The target is an Actinomycetes helix-turn-helix transcriptional regulator: MSRLLAMIDEYRDAHGQPSDASIARAIGIAPQTLNSWRKRGMRKLPNQETLRELARFLKRSEADVLYAAGVDTGYIIETEADPAADAAEAG

The starting antibody Fv, numbered sequentially along each chain, is: VH: QVQLQQSGPDVVRPGVSVKISCKGSGYNFTKYDLHWVKQSHAKSLEWIGVIDPSKGETKYNQKFKGKAAITVDKSSSTAYLELARLTSEDSAIYYCASSYNRGVLYYWGQGTSVTVSS VL: DIVLTQSPATLSVTPGDSVSLSCRASQTVDLTLHWYQQKSHESPRLLIKYALILQSGIPSRFSGSGSGTDFTLSINSVETEDFGMYFCQQSENNPLTFGAGTKLELK

Here is the predicted structure of the unmutated complex.
């Protein structure tokens, strides 16, 4: 599951299940865009304005949203928190 | 524990070459790009270049082409920086640094001081 | 080459002060701007990656902001261990480039 979509779903669960269409409108994206994220995943990091609006809407820091979206899209390649774990695996 | 262990300080005469080593341990050496960075006067940092240890591919700052050569020995998990025809302008601390992606320099060696003395 | 201009060159502060360090890029680097700390006689240490993200193990009093060309490193309530040099570095384009640094020193 997408890290960013999980943050959105957590918000929905805590706020009376607002529709994806209403969320998309609130953060300034087309409903089709959010629908595409759910069906096909995010292929590209959203622009900075969208990330900022997501952070504001979800009441999360911009860094948290950037990290989530970055990992989902491969902009940030998440390894284990320590490169040493990769070395143990290679050995 | 990730470690980049560099060779010791060099004091050399003008006109000779020096070869600095950087041995990586505690991580998968070939998964990370290895960069070299020059620090003059403990202030100004200049990127020299990078090597992809798995492929041996290098990229250089144009300023250091003809001055610097970066190589790697995968079997010993060691990268090298060779500096040619040294002058006093080459006196500096040289760092190796590892990058997972996008040029973020996650881990740095302890630095190697090169002093060019007449 | 992308030029990174850091200001001020020196900040003299008392522990407990909150400070902001500026880095301006000569052209957009999006979010590929990173911050490093270098204490006296040590190698640089990564503090903030991708303008905003605190590196693991770095105290939460450090934070980053900005995008494009204007970036800020903030330190909330400076501690004595924070004195030293701070460098920004961009990785949007080769060659990778660094700012000239800001020295944080005891007033």
């Amino acid at each position: 599951m997408s890290r960013l979509l999980a943050m959105i779903d957590e918000y929905r669960d805590a706020h009376g299940q607002p529709s994806d269409a209403s969320i998309a409108r609130a953060i300034g994206i087309a409903p089709q865009t959010l629908n595409s994220w759910r069906k096909r995943g995010m292929r590209k990091l959203p622009n900075q304005e969208t990330l900022r609006e997501l952070a504001r809407f979800l009441k999360r820091s911009e860094a948290d949203v950037l990290y989530a979206a970055g990992v989902d899209t491969g902009y940030i390649i998440e390894t284990e928190a320590d490169p040493a774990a990769d070395a143990a695996e290679a050995g | 524990q990730v470690q980049l262990q560099q060779s010791g300080p060099d004091v050399v005469r003008p006109g000779v070459s020096v070869k600095i080593s950087c041995k990586g341990s505690g991580y998968n050496f070939t998964k990370y790009d290895l960069h070299w960075v020059k620090q003059s006067h403990a202030k100004s940092l200049e990127w020299i270049g990078v090597i992809d240890p798995s492929k041996g591919e290098t990229k250089y700052n144009q300023k250091f082409k003809g001055k610097a050569a970066i190589t790697v020995d995968k079997s010993s998990s060691t990268a090298y920086l060779e500096l040619a025809r040294l002058t006093s302008e080459d006196s500096a601390i040289y760092y190796c640094a590892s990058s997972y992606n996008r040029g973020v320099l996650y881990y740095w060696g302890q630095g190697t001081s090169v002093t060019v003395s007449s | 080459d992308i030029v990174l201009t850091q200001s001020p060159a020196t900040l003299s502060v008392t522990p407990g002060d909150s400070v902001s360090l500026s880095c301006r890029a000569s052209q957009t680097v999006d979010l590929t701007l990173h911050w490093y700390q270098q204490k006296s006689h040590e190698s640089p240490r990564l503090l903030i990656k991708y303008a905003l993200i605190l590196q693991s193990g770095i105290p939460s009093r450090f934070s980053g902001s900005g995008s494009g060309t204007d970036f800020t490193l903030s330190i909330n309530s400076v501690e004595t261990e924070d004195f030293g040099m701070y460098f920004c570095q961009q990785s949007e384009n080769n060659p990778l480039t660094f700012g000239a640094g800001t020295k944080l020193e005891l007033k």

All structures, and every verdict on whether binding improves, weakens or holds, come from computation rather than measurement.

What happens on changing heavy tyrosine 107 to arginine, light tyrosine 50 to arginine, light leucine 52 to isoleucine and light isoleucine 53 to methionine?

Result: The candidate ranks worse than the starting template and cannot be placed reliably. Originally, heavy Tyr107 rests on target Pro83, while the light residues, all in CDR-L2, cover target Glu62, Ala63, Leu66, Tyr67, Tyr75 and Ile76. Arginine may suit these largely nonpolar surfaces poorly.

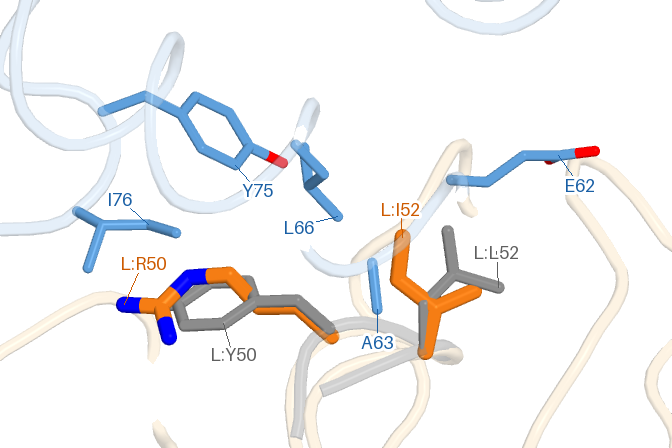
Light Arg50 and Ile52 on the earlier pose near target Leu66, Tyr75 and Ile76, with old side chains gray, new ones orange and target residues blue. Dashes in these pictures mark polar contacts in a single prediction; only those that persist from model to model count as bonds in the text.

How about heavy glycine 26 to valine, heavy asparagine 28 to isoleucine, light threonine 32 to isoleucine and light leucine 52 to lysine?

Result: It also ranks worse, with no dependable pose. The first three positions only graze the target, but light Leu52 lies against target Glu62, Ala63 and Leu66. Lysine could pair with the glutamate, yet may fit its hydrophobic neighbours badly.

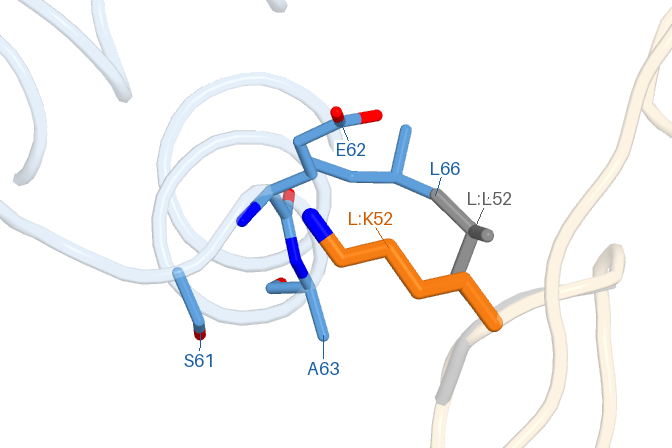
Light Lys52 on the earlier pose beside target Glu62, Ala63 and Leu66.

What does light isoleucine 53 to tyrosine do alone?

Result: The ranking is far worse, and the pose is uncertain. Light Ile53 nestles against target Leu66 and Tyr67, where a long, flat ring probably fits less well than a compact branched chain.

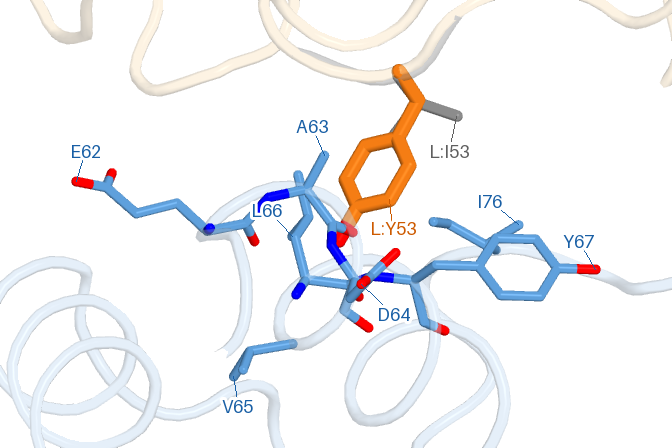
Light Tyr53 on the earlier pose near target Leu66 and Tyr67.

And light leucine 31 to tyrosine, in CDR-L1?

Result: This candidate ranks far better and becomes the template. Leucine touches target Gln48 and Leu66. Tyrosine keeps both, reaches target Leu51 and Tyr75, hydrogen-bonds to target Glu62 and makes a backbone hydrogen bond with target Tyr75. Neighbouring light Thr32 also gains a bond to that tyrosine. The site appears to reward a larger ring with a polar tip.

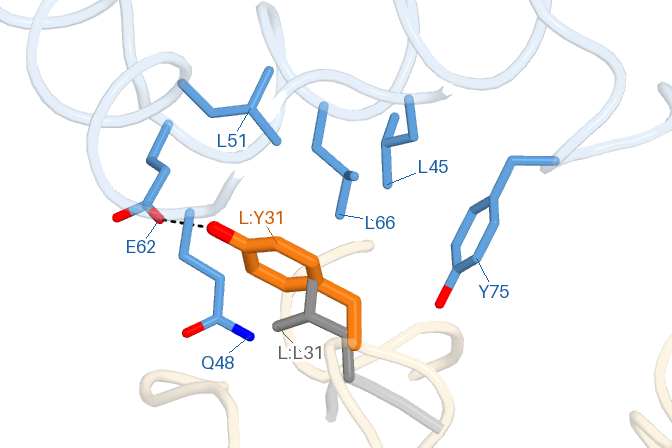
Light Tyr31 among target Gln48, Leu51, Glu62, Leu66 and Tyr75.

What follows from heavy tyrosine 27 to phenylalanine, light aspartate 30 to threonine, light tyrosine 31 to histidine and light tyrosine 50 to tryptophan?

Result: It ranks far worse and has no trustworthy pose. Heavy Tyr27 only brushes target Ala90, so the light substitutions are likelier causes. They put at risk light Asp30's hydrogen bond to target Gln48, light Tyr31's reach and light Tyr50's fit against target Tyr75 and Ile76.

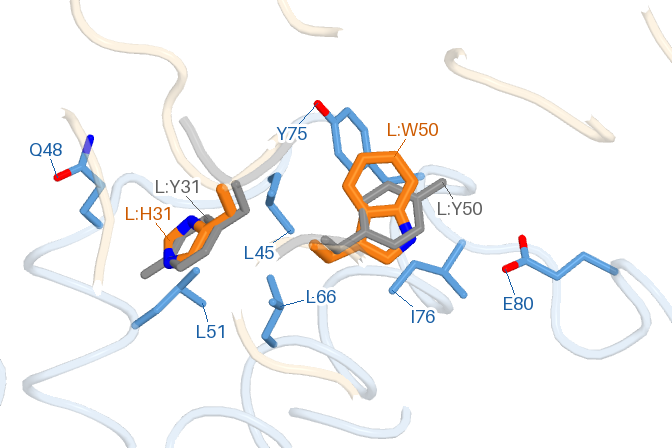
Light His31 and Trp50 with target Leu66, Tyr75 and Ile76.

Consider heavy tyrosine 100 to histidine, heavy arginine 102 to methionine, heavy tyrosine 106 to threonine and light isoleucine 53 to phenylalanine. How do they fare?

Result: Far worse, with the placement unresolved. In the template's CDR-H3, heavy Tyr100 touches target Thr79, Arg102 bonds to the backbone of target Tyr75, and Tyr106 has no stable partner. Methionine's side chain cannot donate that bond, and a ring at light 53 may again fit poorly.

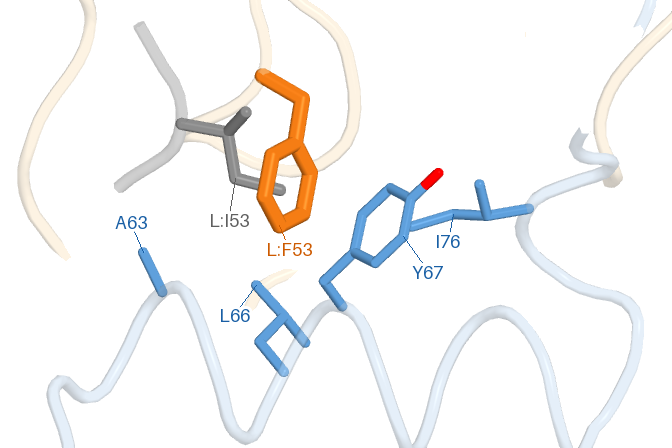
Light Phe53 near target Leu66 and Tyr67.

What comes of heavy tyrosine 32 to phenylalanine, heavy asparagine 101 to arginine, heavy arginine 102 to isoleucine and light isoleucine 53 to valine?

Result: The candidate ranks far worse, and no convincing complex emerges. The template's heavy Tyr32 bonds to target Asp86, and its heavy Asn101 touches target Ile77. Phenylalanine and isoleucine remove hydrogen-bond donors, while valine offers target Leu66 and Tyr67 less surface. Any of these could matter.

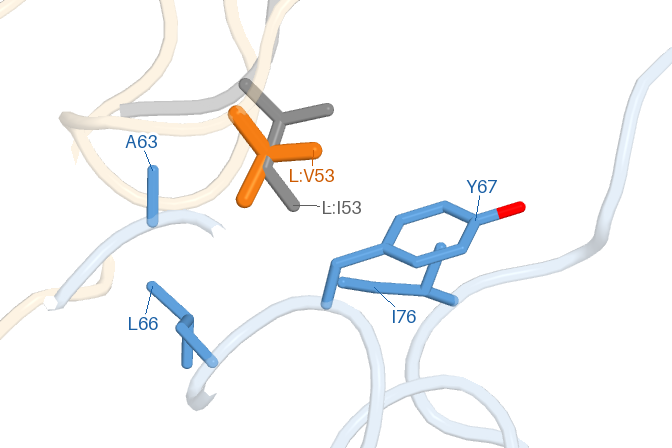
Light Val53 near target Leu66 and Tyr67.

What about heavy tyrosine 32 to lysine, heavy tyrosine 100 to threonine, heavy asparagine 101 to glutamine and light tyrosine 31 to glycine?

Result: This set ranks far worse, without a credible pose. Glycine strips away the ring lying among target Gln48, Leu51, Leu66 and Tyr75. That is a plausible cause, though the heavy residues facing target Asp86, Thr79 and Ile77 change too.

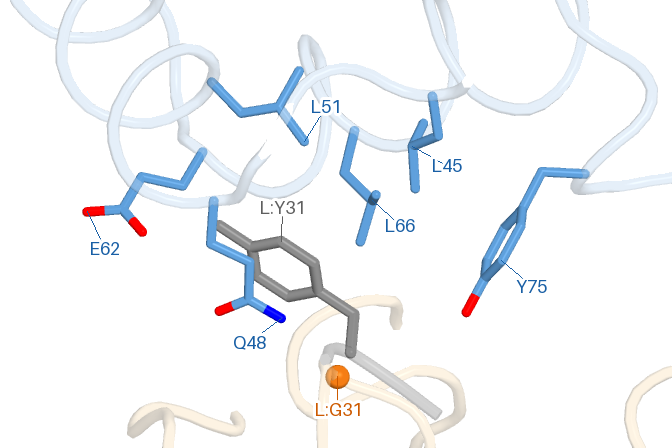
Light Gly31 with target Gln48, Leu51, Leu66 and Tyr75.

Does heavy arginine 102 to lysine make a difference?

Result: The ranking is about the same, and the template stays. Lysine still leans on target Tyr75 but drops the bond to its backbone, and heavy Lys31 loses its salt bridge to target Asp86. Neither link seems essential here.

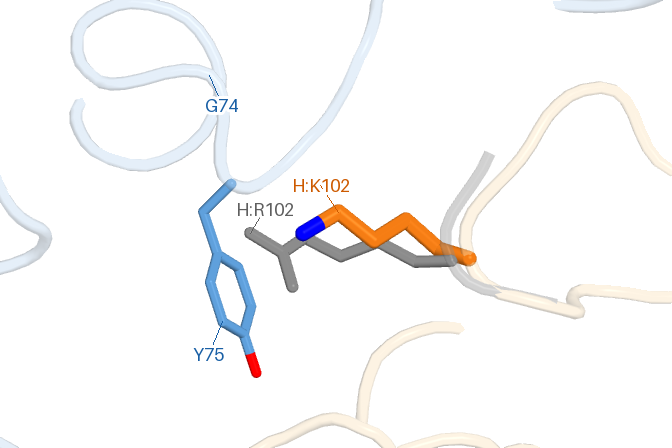
Heavy Lys102 beside target Gly74 and Tyr75.

Where do heavy glycine 26 to arginine, heavy tyrosine 100 to arginine, light aspartate 30 to serine and light tyrosine 50 to threonine lead?

Result: To a worse ranking and a shifted pose. Light Ser30 lacks aspartate's bond to target Gln48, and light Thr50 keeps target Tyr75 but loses Ile76. Heavy Arg100 trades target Thr79 for Ile77, while heavy Arg26 stays peripheral. Heavy Arg102 bonds to the backbone at target Arg43 and Thr73 instead of Tyr75, apparently without making up the losses.

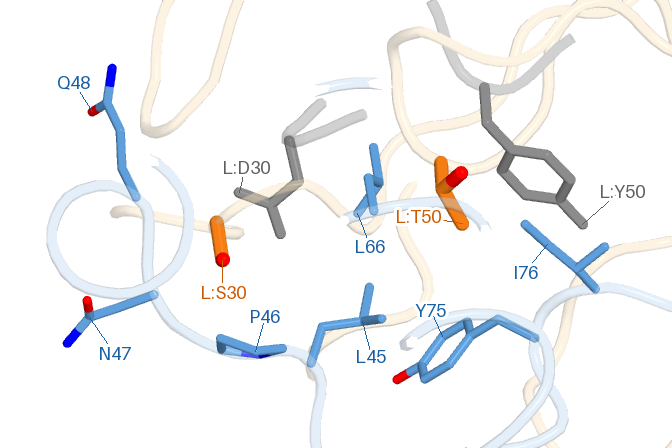
Light Thr50 and Ser30 with target Gln48, Tyr75 and Ile76.

What is the effect of heavy leucine 105 to methionine?

Result: It ranks about level and is not kept. Neither side chain holds a lasting contact with the target, which probably explains the indifference.

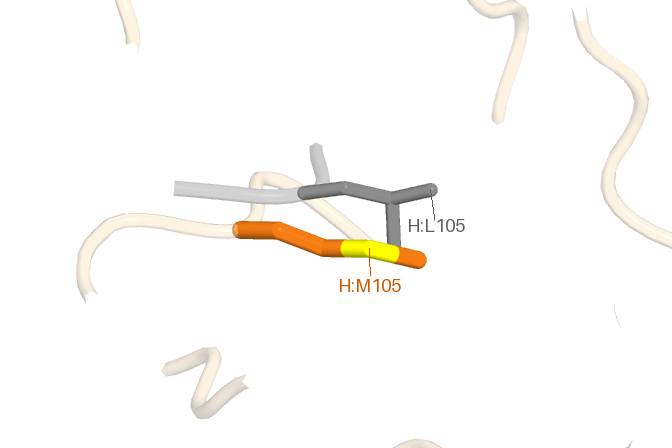
Heavy Met105, with no target residue close enough to draw.

How do heavy lysine 31 to arginine and light threonine 32 to phenylalanine compare with the template?

Result: They rank far worse. Arginine preserves the salt bridge to target Asp86, but phenylalanine exchanges threonine's hydrogen bonds to target Tyr75 for packing against it and Leu45. The pose moves, and despite new bonds from the light chain, heavy Tyr32, Asn101 and Arg102 each lose an interaction. The bulky ring may be displacing the antibody.

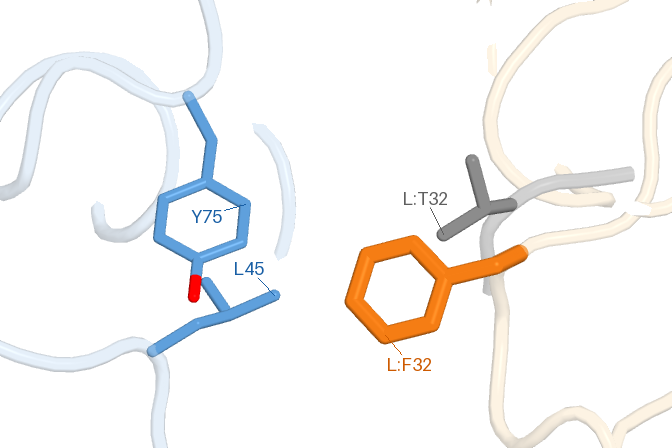
Light Phe32 with target Leu45 and Tyr75.

What if the substitutions are light aspartate 30 to glutamate and light glutamate 92 to phenylalanine?

Result: The pair ranks better and forms the new template. Where aspartate bonds to target Gln48, the longer glutamate bonds to and lies against target Tyr75. Light Thr32 swaps a hydrogen bond to that ring's residue for packing, and light Tyr31 gains target Leu45. Light 92 has no steady contact either way, so glutamate's reach is the likelier explanation, though it is not tested alone.

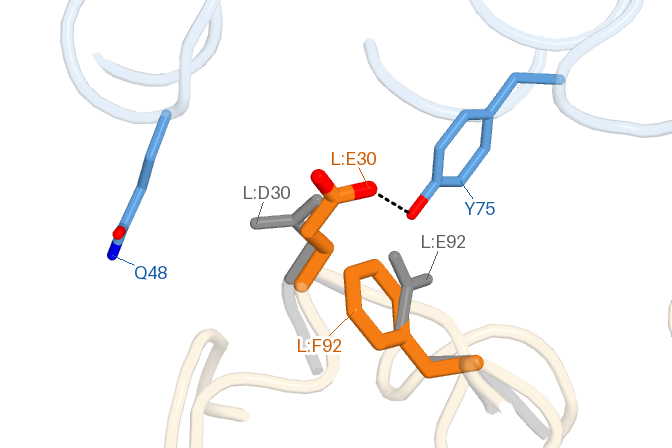
Light Glu30 and Phe92 with target Gln48 and Tyr75.

Now take heavy tyrosine 100 to phenylalanine, heavy tyrosine 106 to glutamate, light glutamate 30 to serine and light tyrosine 31 to phenylalanine. What happens?

Result: The candidate ranks far worse. Light Ser30 and Phe31 both lose hold of target Tyr75, and the phenylalanine also leaves target Leu45. Heavy Phe100 retains target Thr79 but not Ile77 or Glu78, and heavy Glu106 forfeits tyrosine's bond to target Glu78. The hydroxyls may help seat these rings, although the effects cannot be separated.

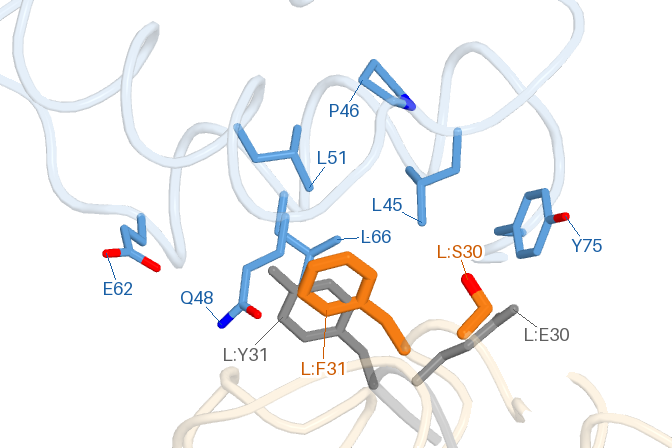
Light Phe31 and Ser30 near target Leu45, Gln48, Leu66 and Tyr75.

What results from heavy asparagine 28 to tyrosine, heavy tyrosine 32 to phenylalanine, light lysine 49 to proline and light leucine 52 to glycine?

Result: It ranks far worse, with no settled pose. In this template, heavy Asn28 skims target Ala90 and heavy Tyr32 rests on target Pro83. Proline removes light Lys49's salt bridge to target Glu78 and may distort the framework, while glycine leaves no side chain to cover target Ala63 and Leu66.

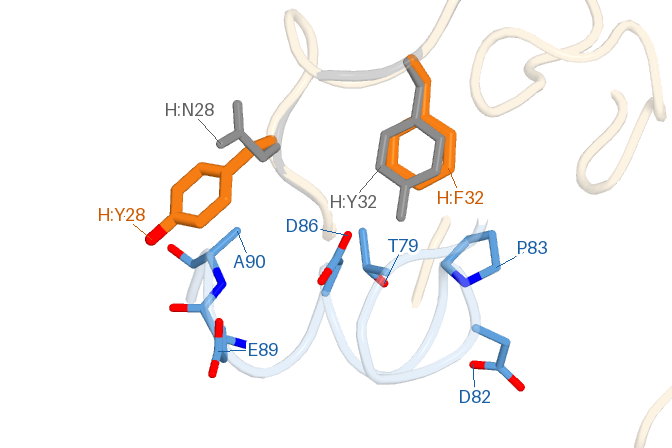
Heavy Tyr28 and Phe32 on the earlier pose near target Pro83, Asp86 and Ala90.

And heavy asparagine 101 to aspartate, light tyrosine 31 to phenylalanine, light tyrosine 50 to arginine and light serine 56 to isoleucine?

Result: These rank far worse and leave the pose in doubt. Light Ser56 has no regular partner, but both replaced tyrosines contact target Tyr75. Aspartate also brings negative charge to a position touching target Ile77, in an already acidic stretch, which may be unfavorable.

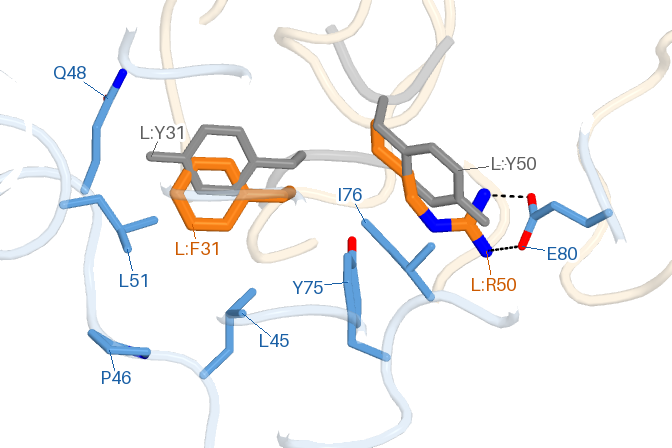
Light Phe31 and Arg50 near target Leu51, Tyr75 and Ile76.

How does light tyrosine 50 to isoleucine fare by itself?

Result: Its ranking is far worse. Isoleucine still touches target Tyr75 but misses Ile76. Light Glu30 also lets go of target Tyr75 and heavy Tyr100 of target Thr79, although heavy Val2 picks up target Ala84. Tyrosine's particular shape seems to support the wider interface in a way that hydrophobicity alone does not.

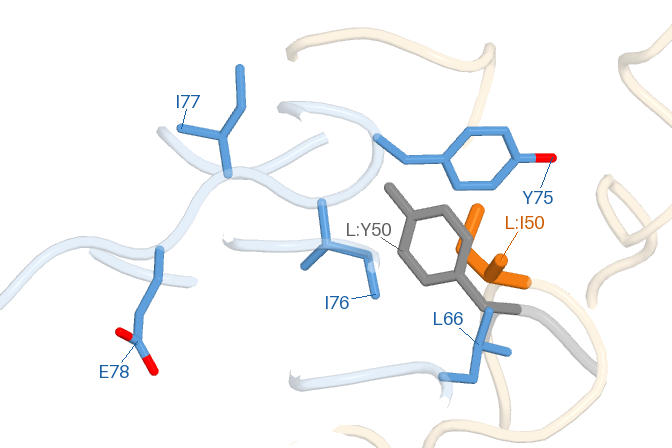
Light Ile50 beside target Tyr75 and Ile76.

What do heavy leucine 34 to methionine, asparagine 101 to glutamine, arginine 102 to lysine and tyrosine 106 to arginine do together?

Result: The candidate ranks better and becomes the template. Heavy Gln101 keeps asparagine's contact with target Ile77 and adds hydrogen bonds to its backbone and to target Thr79. Heavy Lys102 gives up target Tyr75, heavy Arg106 drops the bond to target Glu78, and heavy Met34 remains out of contact. Nearby, light Lys49 bonds to target Thr79, and heavy Tyr100 moves from that residue to Glu80. Glutamine's extra length plausibly helps, but it is never isolated and also appeared in an earlier candidate that ranked far worse.

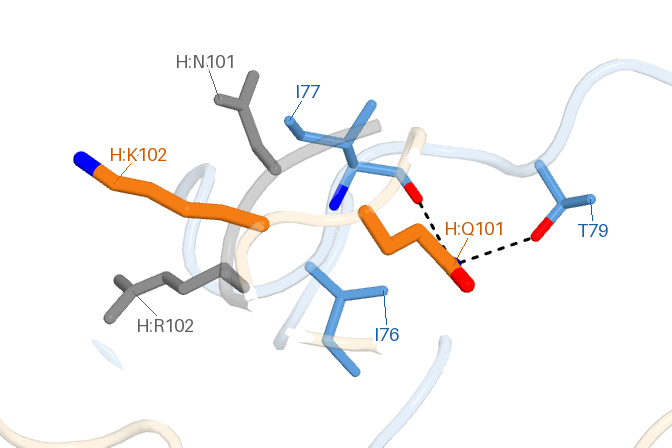
Heavy Gln101 and Lys102 near target Ile76, Ile77 and Thr79, with the old binder laid onto the new pose.

This candidate is the best overall, ranking far better than the start with a confidently predicted interface. It carries light Glu30, Tyr31 and Phe92 and heavy Met34, Gln101, Lys102 and Arg106.

Its sequence is: VH: QVQLQQSGPDVVRPGVSVKISCKGSGYNFTKYDMHWVKQSHAKSLEWIGVIDPSKGETKYNQKFKGKAAITVDKSSSTAYLELARLTSEDSAIYYCASSYQKGVLRYWGQGTSVTVSS VL: DIVLTQSPATLSVTPGDSVSLSCRASQTVEYTLHWYQQKSHESPRLLIKYALILQSGIPSRFSGSGSGTDFTLSINSVETEDFGMYFCQQSFNNPLTFGAGTKLELK

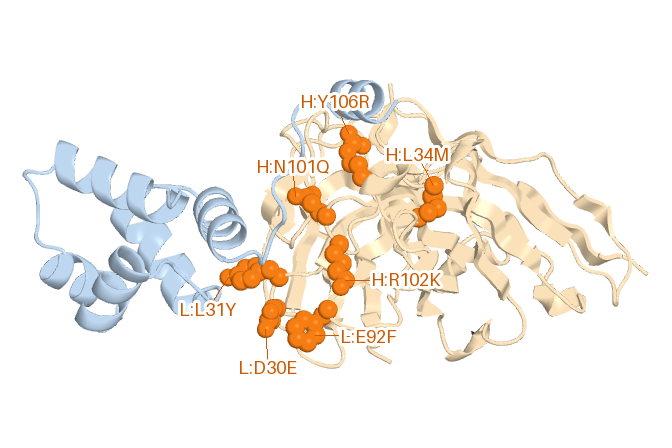
The whole final complex, with the target pale blue, the binder pale orange and side chains that differ from the start as orange spheres.

The predictions favor surrounding target Tyr75 with light Glu30, Tyr31, Thr32 and Tyr50. The clearest evidence supports the tyrosines: light 31 spans a hydrophobic patch and bonds to target Glu62, while light 50 reaches target Ile76. Aliphatic light Leu52 and Ile53 suit the helix from target Glu62 to Tyr67. On the heavy chain, the favored arrangement has Tyr100 and a neutral hydrogen-bonding Gln101 along target Ile77 to Glu80, with positive Lys31 facing target Glu80 and Asp86. Heavy 102 accepts lysine, and heavy 105 methionine.

The predictions argue against isoleucine at light 50 and tyrosine at light 53. More tentatively, since these substitutions come only in groups, they discourage shrinking light Tyr31 or removing its hydroxyl, shortening light 30 to serine, adding bulk at light 32 and replacing light Leu52.